An arginine stood on a loop at one edge of the site, its positive charge set beside a helical surface that mixed leucine and isoleucine with polar residues. It belonged to the target, a Mycobacteriales protein of the polyketide cyclase / dehydrase and lipid transport family, possibly represented here by a single domain. All structures and effects described below are predictions from a structural model, plausible but not verified by experiment.

Target sequence: MNRVSKVTLTTELPIPAETAAALARKPELMRHVLSPVLRTYRLDVPERIEVGTQGSARFWWFGVIPAWTHHLTIKRLEPTEIYTNEHGGPVRTWNHRLTFEPIDERSCRYTDEIETDDGLHGLLTRAFVRLMFRHRHRRWRKLAQILR

Starting design, an 85-residue minibinder: MKLSIKELEEEIVKIFKEIADYLAKKKGVKTELKIAKMPNYFVIMLQVYKGGKLENLFIVPFKRDPEGAEEALKEVKKIKEKVFK

Co-folded model of the target and the binder:
């Protein structure tokens, strides 16, 4: 029985698509947008990423309660698309696509698309993913507004 | 003698301004330096335009603690060396 779930969230950012895509490739950006809900004290990620790059981070809820060790592999890096395979935590597998579509020269539409193999917990998994990415998008919008 | 986080951030900004000034001297090149100072995170970036098109983009985000700022300073110095070579 195939139990793949898909969650899609879209937001608009007041920064160029190329700028947003470059920010998304920075490991410190991931740390920023997950904070304060999920924090890591160590990112095991190469400074420069490319297709095939593997990274990991031990996550802590609000910096104090152990959560899980998250792993990712970069599968695709294009000017307006990042695709990763991830695992760890309450979701067994994550296939994560980030896309950045220009709205104009100074703004873009940012979409996160997450495919999960969540087994018996489909609804809870989708709710968890949706809440986490709403939080990440809020942090993205705040950062982008400052950087516009 | 260790620099404070504030002093490290000022040095990072200073080096980025040096890079921006150097690149802006080149024909047809315009630079935009942008900084986001948030409580726990600092992002500095330099957008480099040539002929109206975005040609280069340098971005250094870091956590605003001694370790993060020191690592960011090292990265910014590497960028400077690469640009000024």
């Amino acid at each position: 029985m195939n139990r793949v779930s898909k969650v899609t969230l879209t937001t608009e950012l007041p920064i160029p698509a190329e700028t947003a895509a470059a920010l998304a490739r920075k490991p410190e950006l991931m740390r920023h947008v997950l904070s304060p809900v999920l924090r890591t004290y160590r990112l095991d990620v190469p400074e420069r990423i490319e297709v095939g790059t593997q990274g990991s981070a031990r996550f802590w809820w609000f910096g104090v309660i152990p959560a899980w060790t998250h792993h990712l592999t970069i599968k695709r890096l294009e000017p307006t698309e990042i695709y990763t395979n991830e695992h760890g935590g309450p979701v067994r597998t994550w296939n994560h696509r980030l896309t950045f579509e220009p709205i104009d020269e100074r703004s873009c539409r940012y979409t996160d698309e997450i495919e999960t193999d969540d087994g018996l917990h489909g609804l809870l998994t989708r709710a968890f993913v949706r809440l986490m990415f709403r939080h990440r998008h809020r942090r993205w919008r705040k950062l982008a507004q400052i950087l516009r | 003698m260790k620099l404070s986080i504030k002093e490290l951030e000022e040095e990072i900004v200073k080096i980025f301004k040096e890079i921006a000034d150097y690149l802006a001297k080149k024909k047809g090149v315009k630079t935009e330096l942008k900084i986001a100072k948030m409580p726990n995170y600092f992002v500095i970036m330099l957008q480099v335009y040539k002929g109206g098109k975005l040609e280069n983009l340098f971005i250094v985000p870091f956590k605003r603690d001694p370790e993060g700022a020191e690592e960011a300073l090292k990265e910014v110095k590497k960028i400077k060396e690469k640009v000024f070579k």

The binder met the target mainly with three strands. On the first, E32 formed a salt bridge with that arginine, target R106, while K34, A36 and M38 lay along the target's C-terminal end, from L143 to R148. On the second, Y41 met target R31 and H32, V43 and M45 touched target L147, and Q47 hydrogen-bonded to target T19. On the third, L57, I59 and P61 covered target residues from T19 to E28. Each round added mutations to the template, meaning the best design so far. Mutations always refer to the binder.

In round 1, introducing M45Y and P61R greatly decreased the binder's predicted affinity. M45 had packed against target T19 and L147, and P61 against target K26 and E28, but the variant could not be placed reliably on the target. A rigid tyrosine may have been too large for the methionine's space, or arginine may have been unwelcome beside the target's lysine. The template was kept.

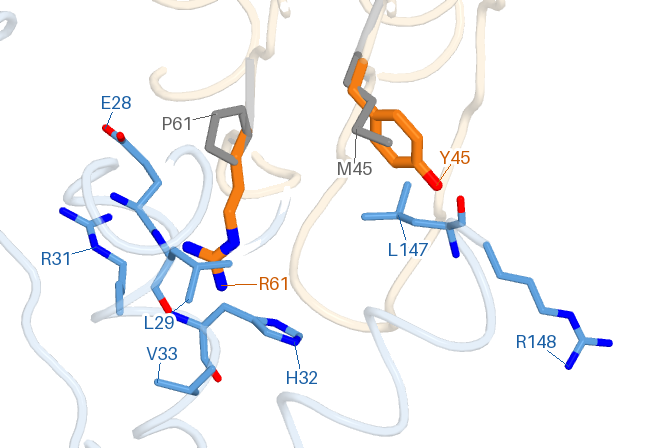
P61R and M45Y laid onto the earlier pose near target E28, R31, H32 and L147, with old side chains gray, new ones orange and target residues blue. Here and below, any dashes link polar atoms that lie close in one sampled model; the text counts only contacts that most of the models share.

The round 2 variant, M38Y with L54Y, was predicted to be far less able to bind. M38 had rested on target H32, L143 and I146, whereas L54, on the third strand, only grazed target E18 and T19. No dependable pose emerged. Crowding at the more closely packed position 38 seemed possible, though the two tyrosines could not be judged separately. Both were dropped.

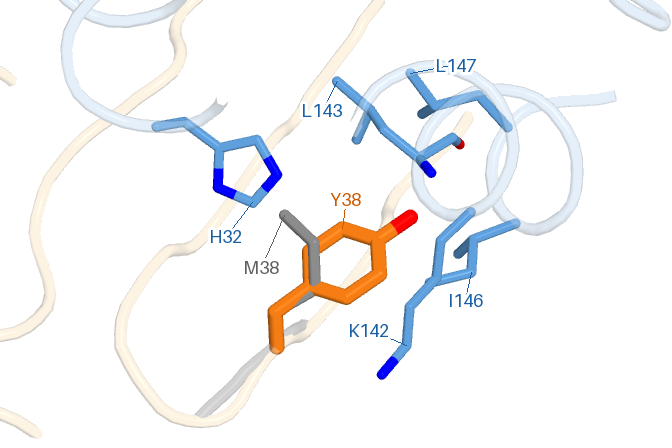
M38Y laid onto the earlier pose, with target H32, L143, I146 and L147.

For the K27Y variant of round 3, predicted binding improved. Position 27 lay in the binder's first helix, and neither lysine nor tyrosine made a lasting contact with the target. The interface contacts therefore did not explain the gain, which may have arisen within the binder's own fold. K27Y entered the template.

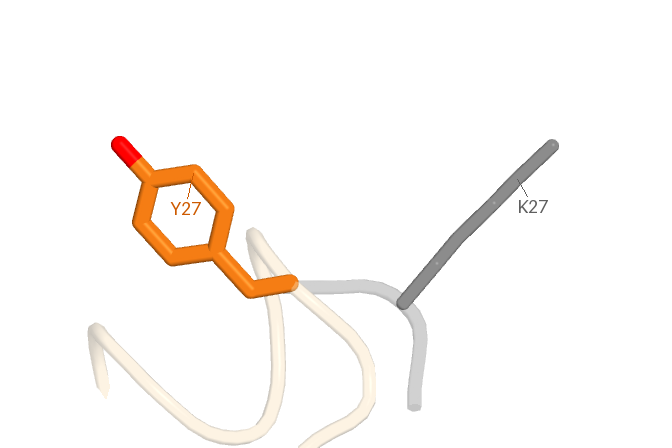
K27Y, with no target residue near enough to be drawn.

Introducing K34R and L54F in round 4 sharply lowered the computed affinity. Like the lysine, R34 packed on target L147 and R148 and sat near the like charge of target R106, and it added a hydrogen bond to the backbone of target R148. F54 settled against target E18, which the leucine had only brushed. These added contacts did not account for the loss, and neither mutation was retained.

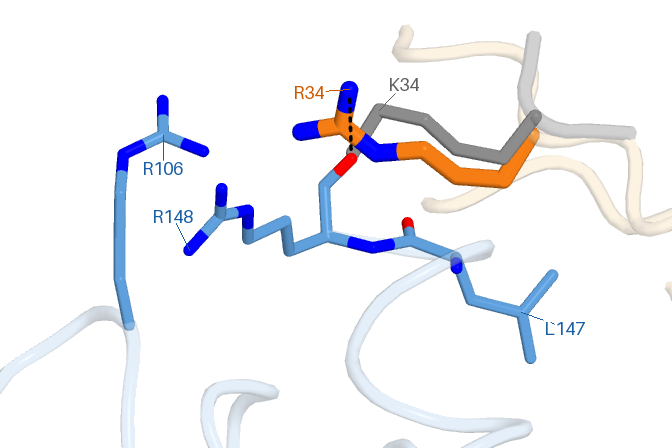
K34R beside target R106, L147 and R148.

In round 5, the Q47D and I59M variant was expected to bind much less well. Q47 had hydrogen-bonded to target T19, and I59 had packed on target A22, L23 and K26, with a backbone hydrogen bond to K26. The variant had no convincing placement. Aspartate is shorter than glutamine and charged, while methionine lacks the β-branching that suits a strand, so either could have contributed. The template stood.

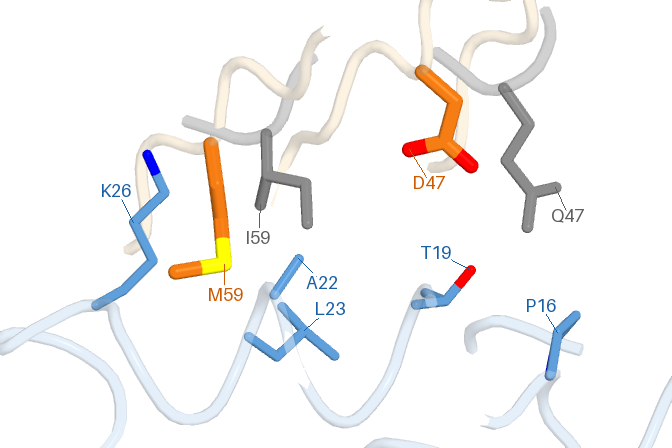
I59M and Q47D with target P16, T19, A22, L23 and K26.

For round 6's L57I and E75L variant, modelled binding stayed about the same, although the pose shifted. L57 had packed on target T19, whereas I57 took up target A22, L23 and K26, including a backbone hydrogen bond to K26. In the second helix, E75 had scarcely reached target K26, and L75 now lay on target E28. Binder P61 gained target H32, but binder E32 lost its salt bridge to target R106. Gains and losses apparently balanced, and the template was unchanged.

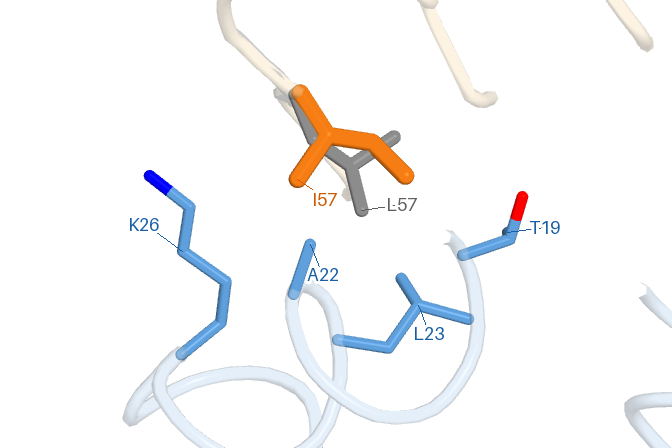
L57I with target T19, A22, L23 and K26, the old binder laid onto the new pose.

Introducing Q47E and I59V in round 7 caused a large drop in predicted affinity. E47 preserved the hydrogen bond to target T19. V59, one carbon smaller than isoleucine, still touched target K26 but lost the backbone hydrogen bond and the packing on target A22 and L23. That suggested a need for isoleucine's reach, although the new charge at 47 could also have mattered. The pair was discarded.

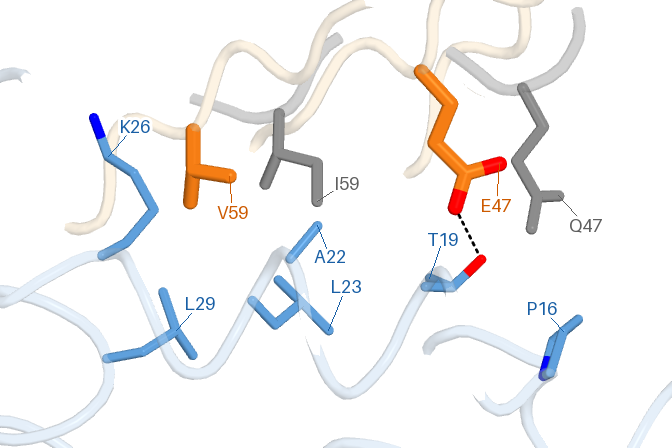
I59V and Q47E with target T19, A22, L23 and K26.

The L54E and P61K variant of round 8 was modelled as a far weaker binder. L54 had lain at the fringe, near target E18 and T19, and P61 on target K26 and E28. No trustworthy complex was obtained. Each new charge would have come near a like one, glutamate by target E18 and lysine by target K26, which offered a possible reason. Neither was kept.

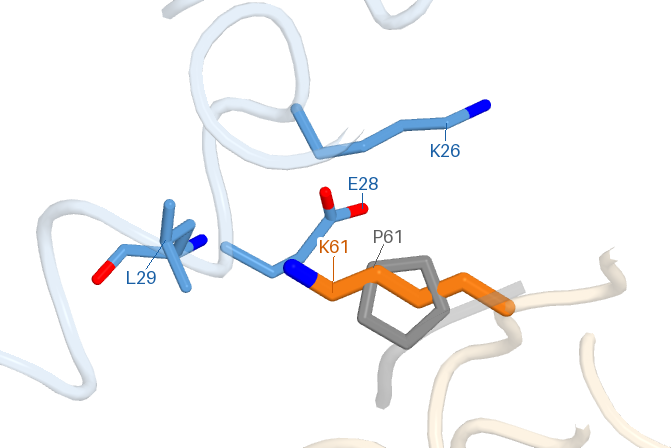
P61K with target K26, E28 and L29.

With Y41A and I59K, in round 9, predicted binding deteriorated severely. In the template, Y41 packed on target E28 and H32 and hydrogen-bonded to the backbone of target E28 and L29. Alanine removed the ring, while lysine at 59 brought a charge to the nonpolar patch of target A22 and L23. Either might explain why the pose became uncertain. The template was retained.

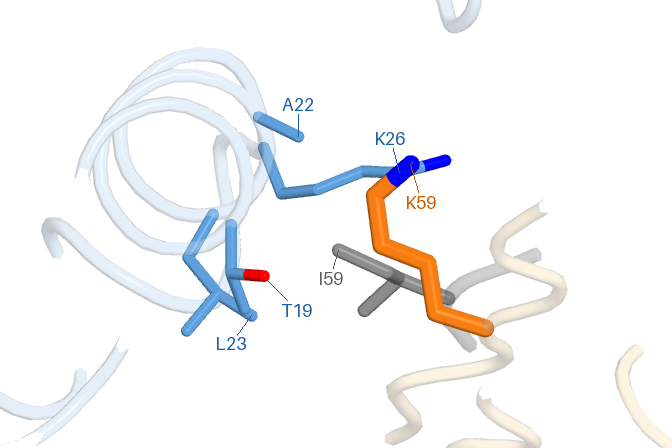
I59K with target T19, A22, L23 and K26.

In round 10, introducing K34W and Q47N strongly reduced the expected affinity. K34 had lain along target L147 and R148, and Q47 had reached target T19, but the variant's position could not be established. Tryptophan may have been too bulky, or asparagine, like aspartate earlier, too short for the hydrogen bond. Both were set aside.

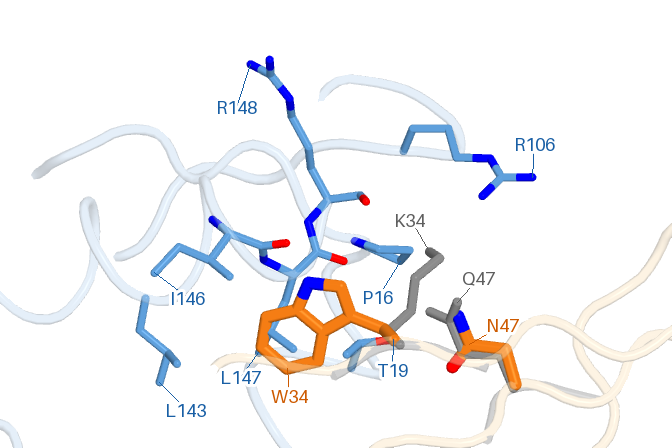
K34W and Q47N laid onto the earlier pose, with target T19, R106, L147 and R148.

The round 11 variant, L23V with V43I, was predicted to be better able to bind. Binder position 23, in the first helix, had no persistent target contact with either side chain. On the middle strand, V43 had packed on target L147, and I43 reached target L143. Binder Y49 also came to rest on target R106, while binder Y41 left target H32. The extra carbon at 43 plausibly filled the leucine patch better, though an indirect effect of L23V was possible. Both joined the template.

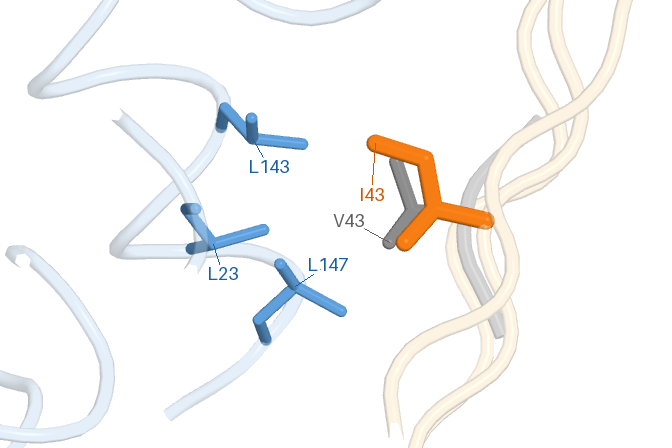
V43I with target L23, L143 and L147.

For Y41F and P61L in round 12, computed binding improved. Y41 had been lying on target E28 and R31, and F41, lacking the hydroxyl, packed on target H32 instead. L61 kept proline's partners, target K26 and E28, and may have covered the nonpolar stems of their side chains more fully. Elsewhere, binder M38 gained target I146, I43 gained target L147 and K53 gained target E105, though binder K34 lost a hydrogen bond to the target backbone. The credit could not be divided, and both mutations were carried forward.

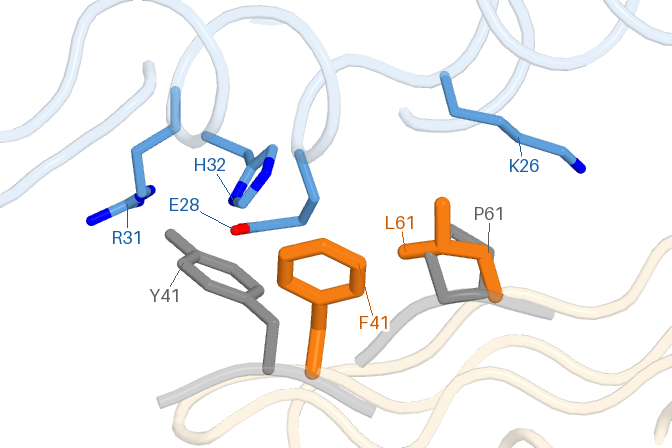
P61L and Y41F with target K26, E28, R31 and H32.

Introducing Y49R and E75D in round 13 greatly decreased predicted affinity. Y49, on the second strand, had packed against target R106, a good partner for an aromatic ring, and R49 put a positive charge there instead. Position 75 stayed clear of the target. Binder L57 lost target T19, and I59 lost target A22. Repulsion between the arginines seemed the likelier cause, and the template was kept.

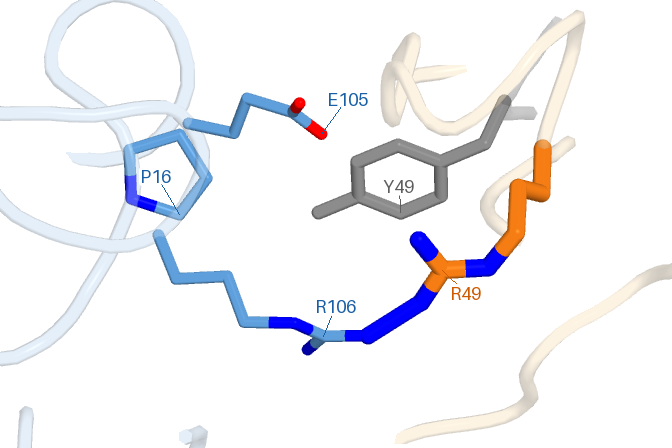
Y49R with target P16, E105 and R106.

In round 14, the K30W and L61Y variant was expected to be less able to bind. K30, on the first strand, had sat near the like charge of target R106, which W30 hardly touched. Y61 kept target K26 and E28, added L29, and hydrogen-bonded to the backbone of target E28 and L29. However, binder M38 lost target L143, K53 lost target E105 and L54 lost target P16. The larger ring may have made local gains at the expense of the overall fit. Neither mutation was adopted.

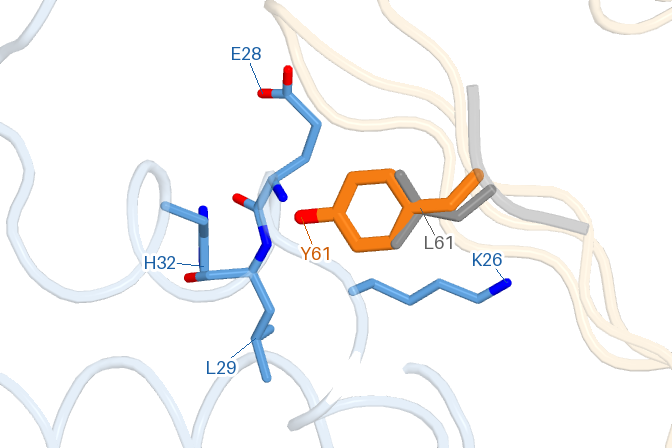
L61Y with target K26, E28, L29 and H32.

For round 15's F41L and E75D variant, predicted binding persisted essentially unchanged. L41 packed on target H32 as phenylalanine had, so an aromatic ring appeared dispensable there. D75 came near the like charge of target E47, and binder M38 traded target I146 for H32. The tolerance of E75D here pointed further toward Y49R as the problem in round 13. The template stayed as it was.

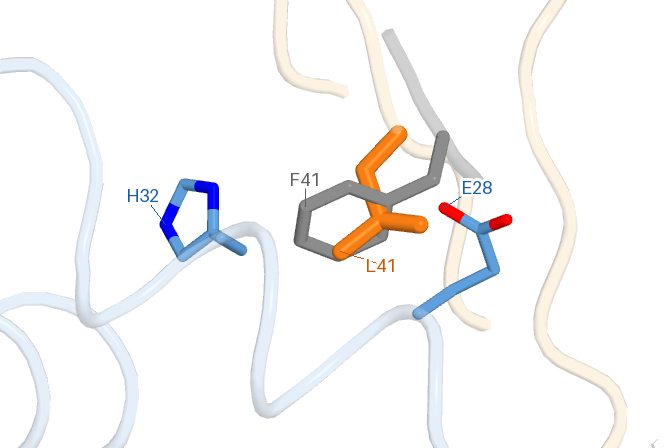
F41L with target E28 and H32.

Introducing E32A and M38Q in round 16 cut the modelled affinity steeply. A32 could not form glutamate's salt bridge to target R106, and binder K30, K34 and Y49 also lost their proximity to that arginine. Q38 only skimmed target L143 and I146, where methionine had packed. Losing a charge pair and putting a polar amide on a hydrophobic patch could each have been costly, and both mutations were dropped.

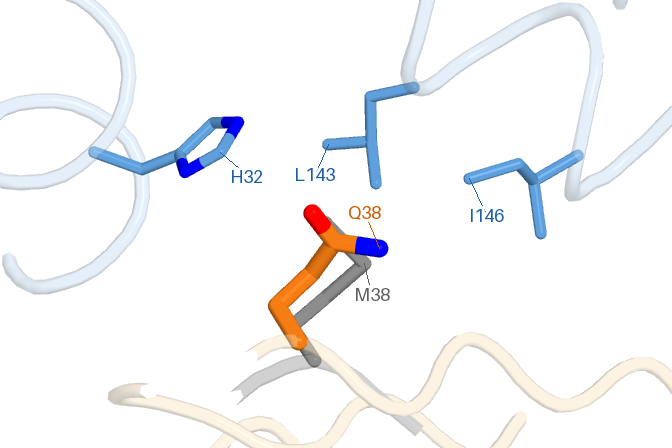
M38Q with target H32, L143 and I146.

The Y49E and L57R variant of round 17 was predicted to be much less able to bind. E49 replaced tyrosine's packing on target R106 with a salt bridge, but binder E32 lost its own bridge to the same residue. R57 made no stable target contact, whereas leucine had packed on target T19. The charge pair had apparently just moved, while packing at both positions was given up. The template was retained.

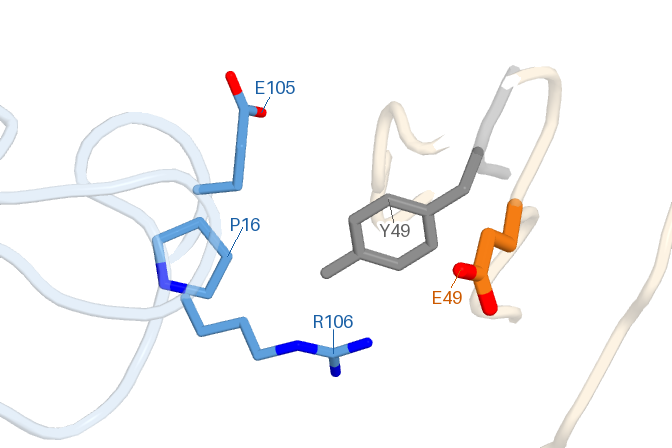
Y49E with target P16, E105 and R106.

The best design overall was the template from round 12, carrying L23V, K27Y, Y41F, V43I and P61L. It was predicted to bind far better than the starting design, with a confidently modelled interface.

Final design: MKLSIKELEEEIVKIFKEIADYVAKKYGVKTELKIAKMPNFFIIMLQVYKGGKLENLFIVLFKRDPEGAEEALKEVKKIKEKVFK

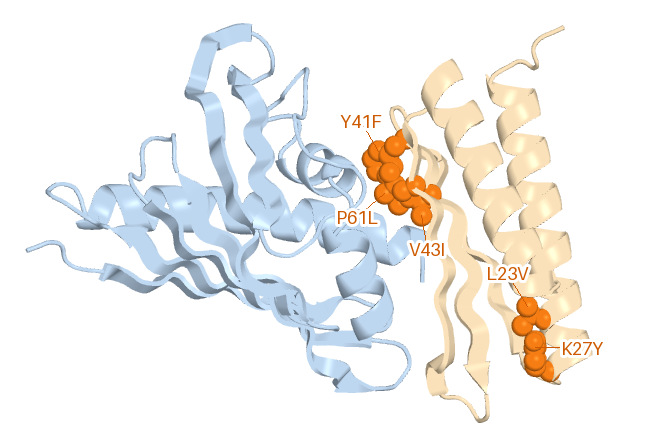
The whole final complex, with the target pale blue, the binder pale orange and side chains that differ from the start as orange spheres.

The predictions favored a binder with a middle of medium-sized hydrophobic side chains: M38, I43 and M45 over the target patch of L143, I146 and L147, and L57 and I59 over target T19, A22 and L23. Position 41 suited phenylalanine or leucine against target H32, and position 61 suited leucine against target K26 and E28. Around this, they favored Q47 hydrogen-bonding to target T19, K34 along target L147 and R148, K63 pairing with target E28, and both the acid E32 and the ring of Y49 at target R106. Away from the interface, they favored tyrosine at 27.

Since most mutations came in pairs, the things to avoid were less certain. The predictions went against variants with charges at 49, 57, 59 or 61, large rings at 34, 38, 45 or 61, glutamine at 38, shorter or acidic side chains at 47, or any tested replacement of I59. An extra hydrogen bond or salt bridge did not by itself signal stronger predicted binding.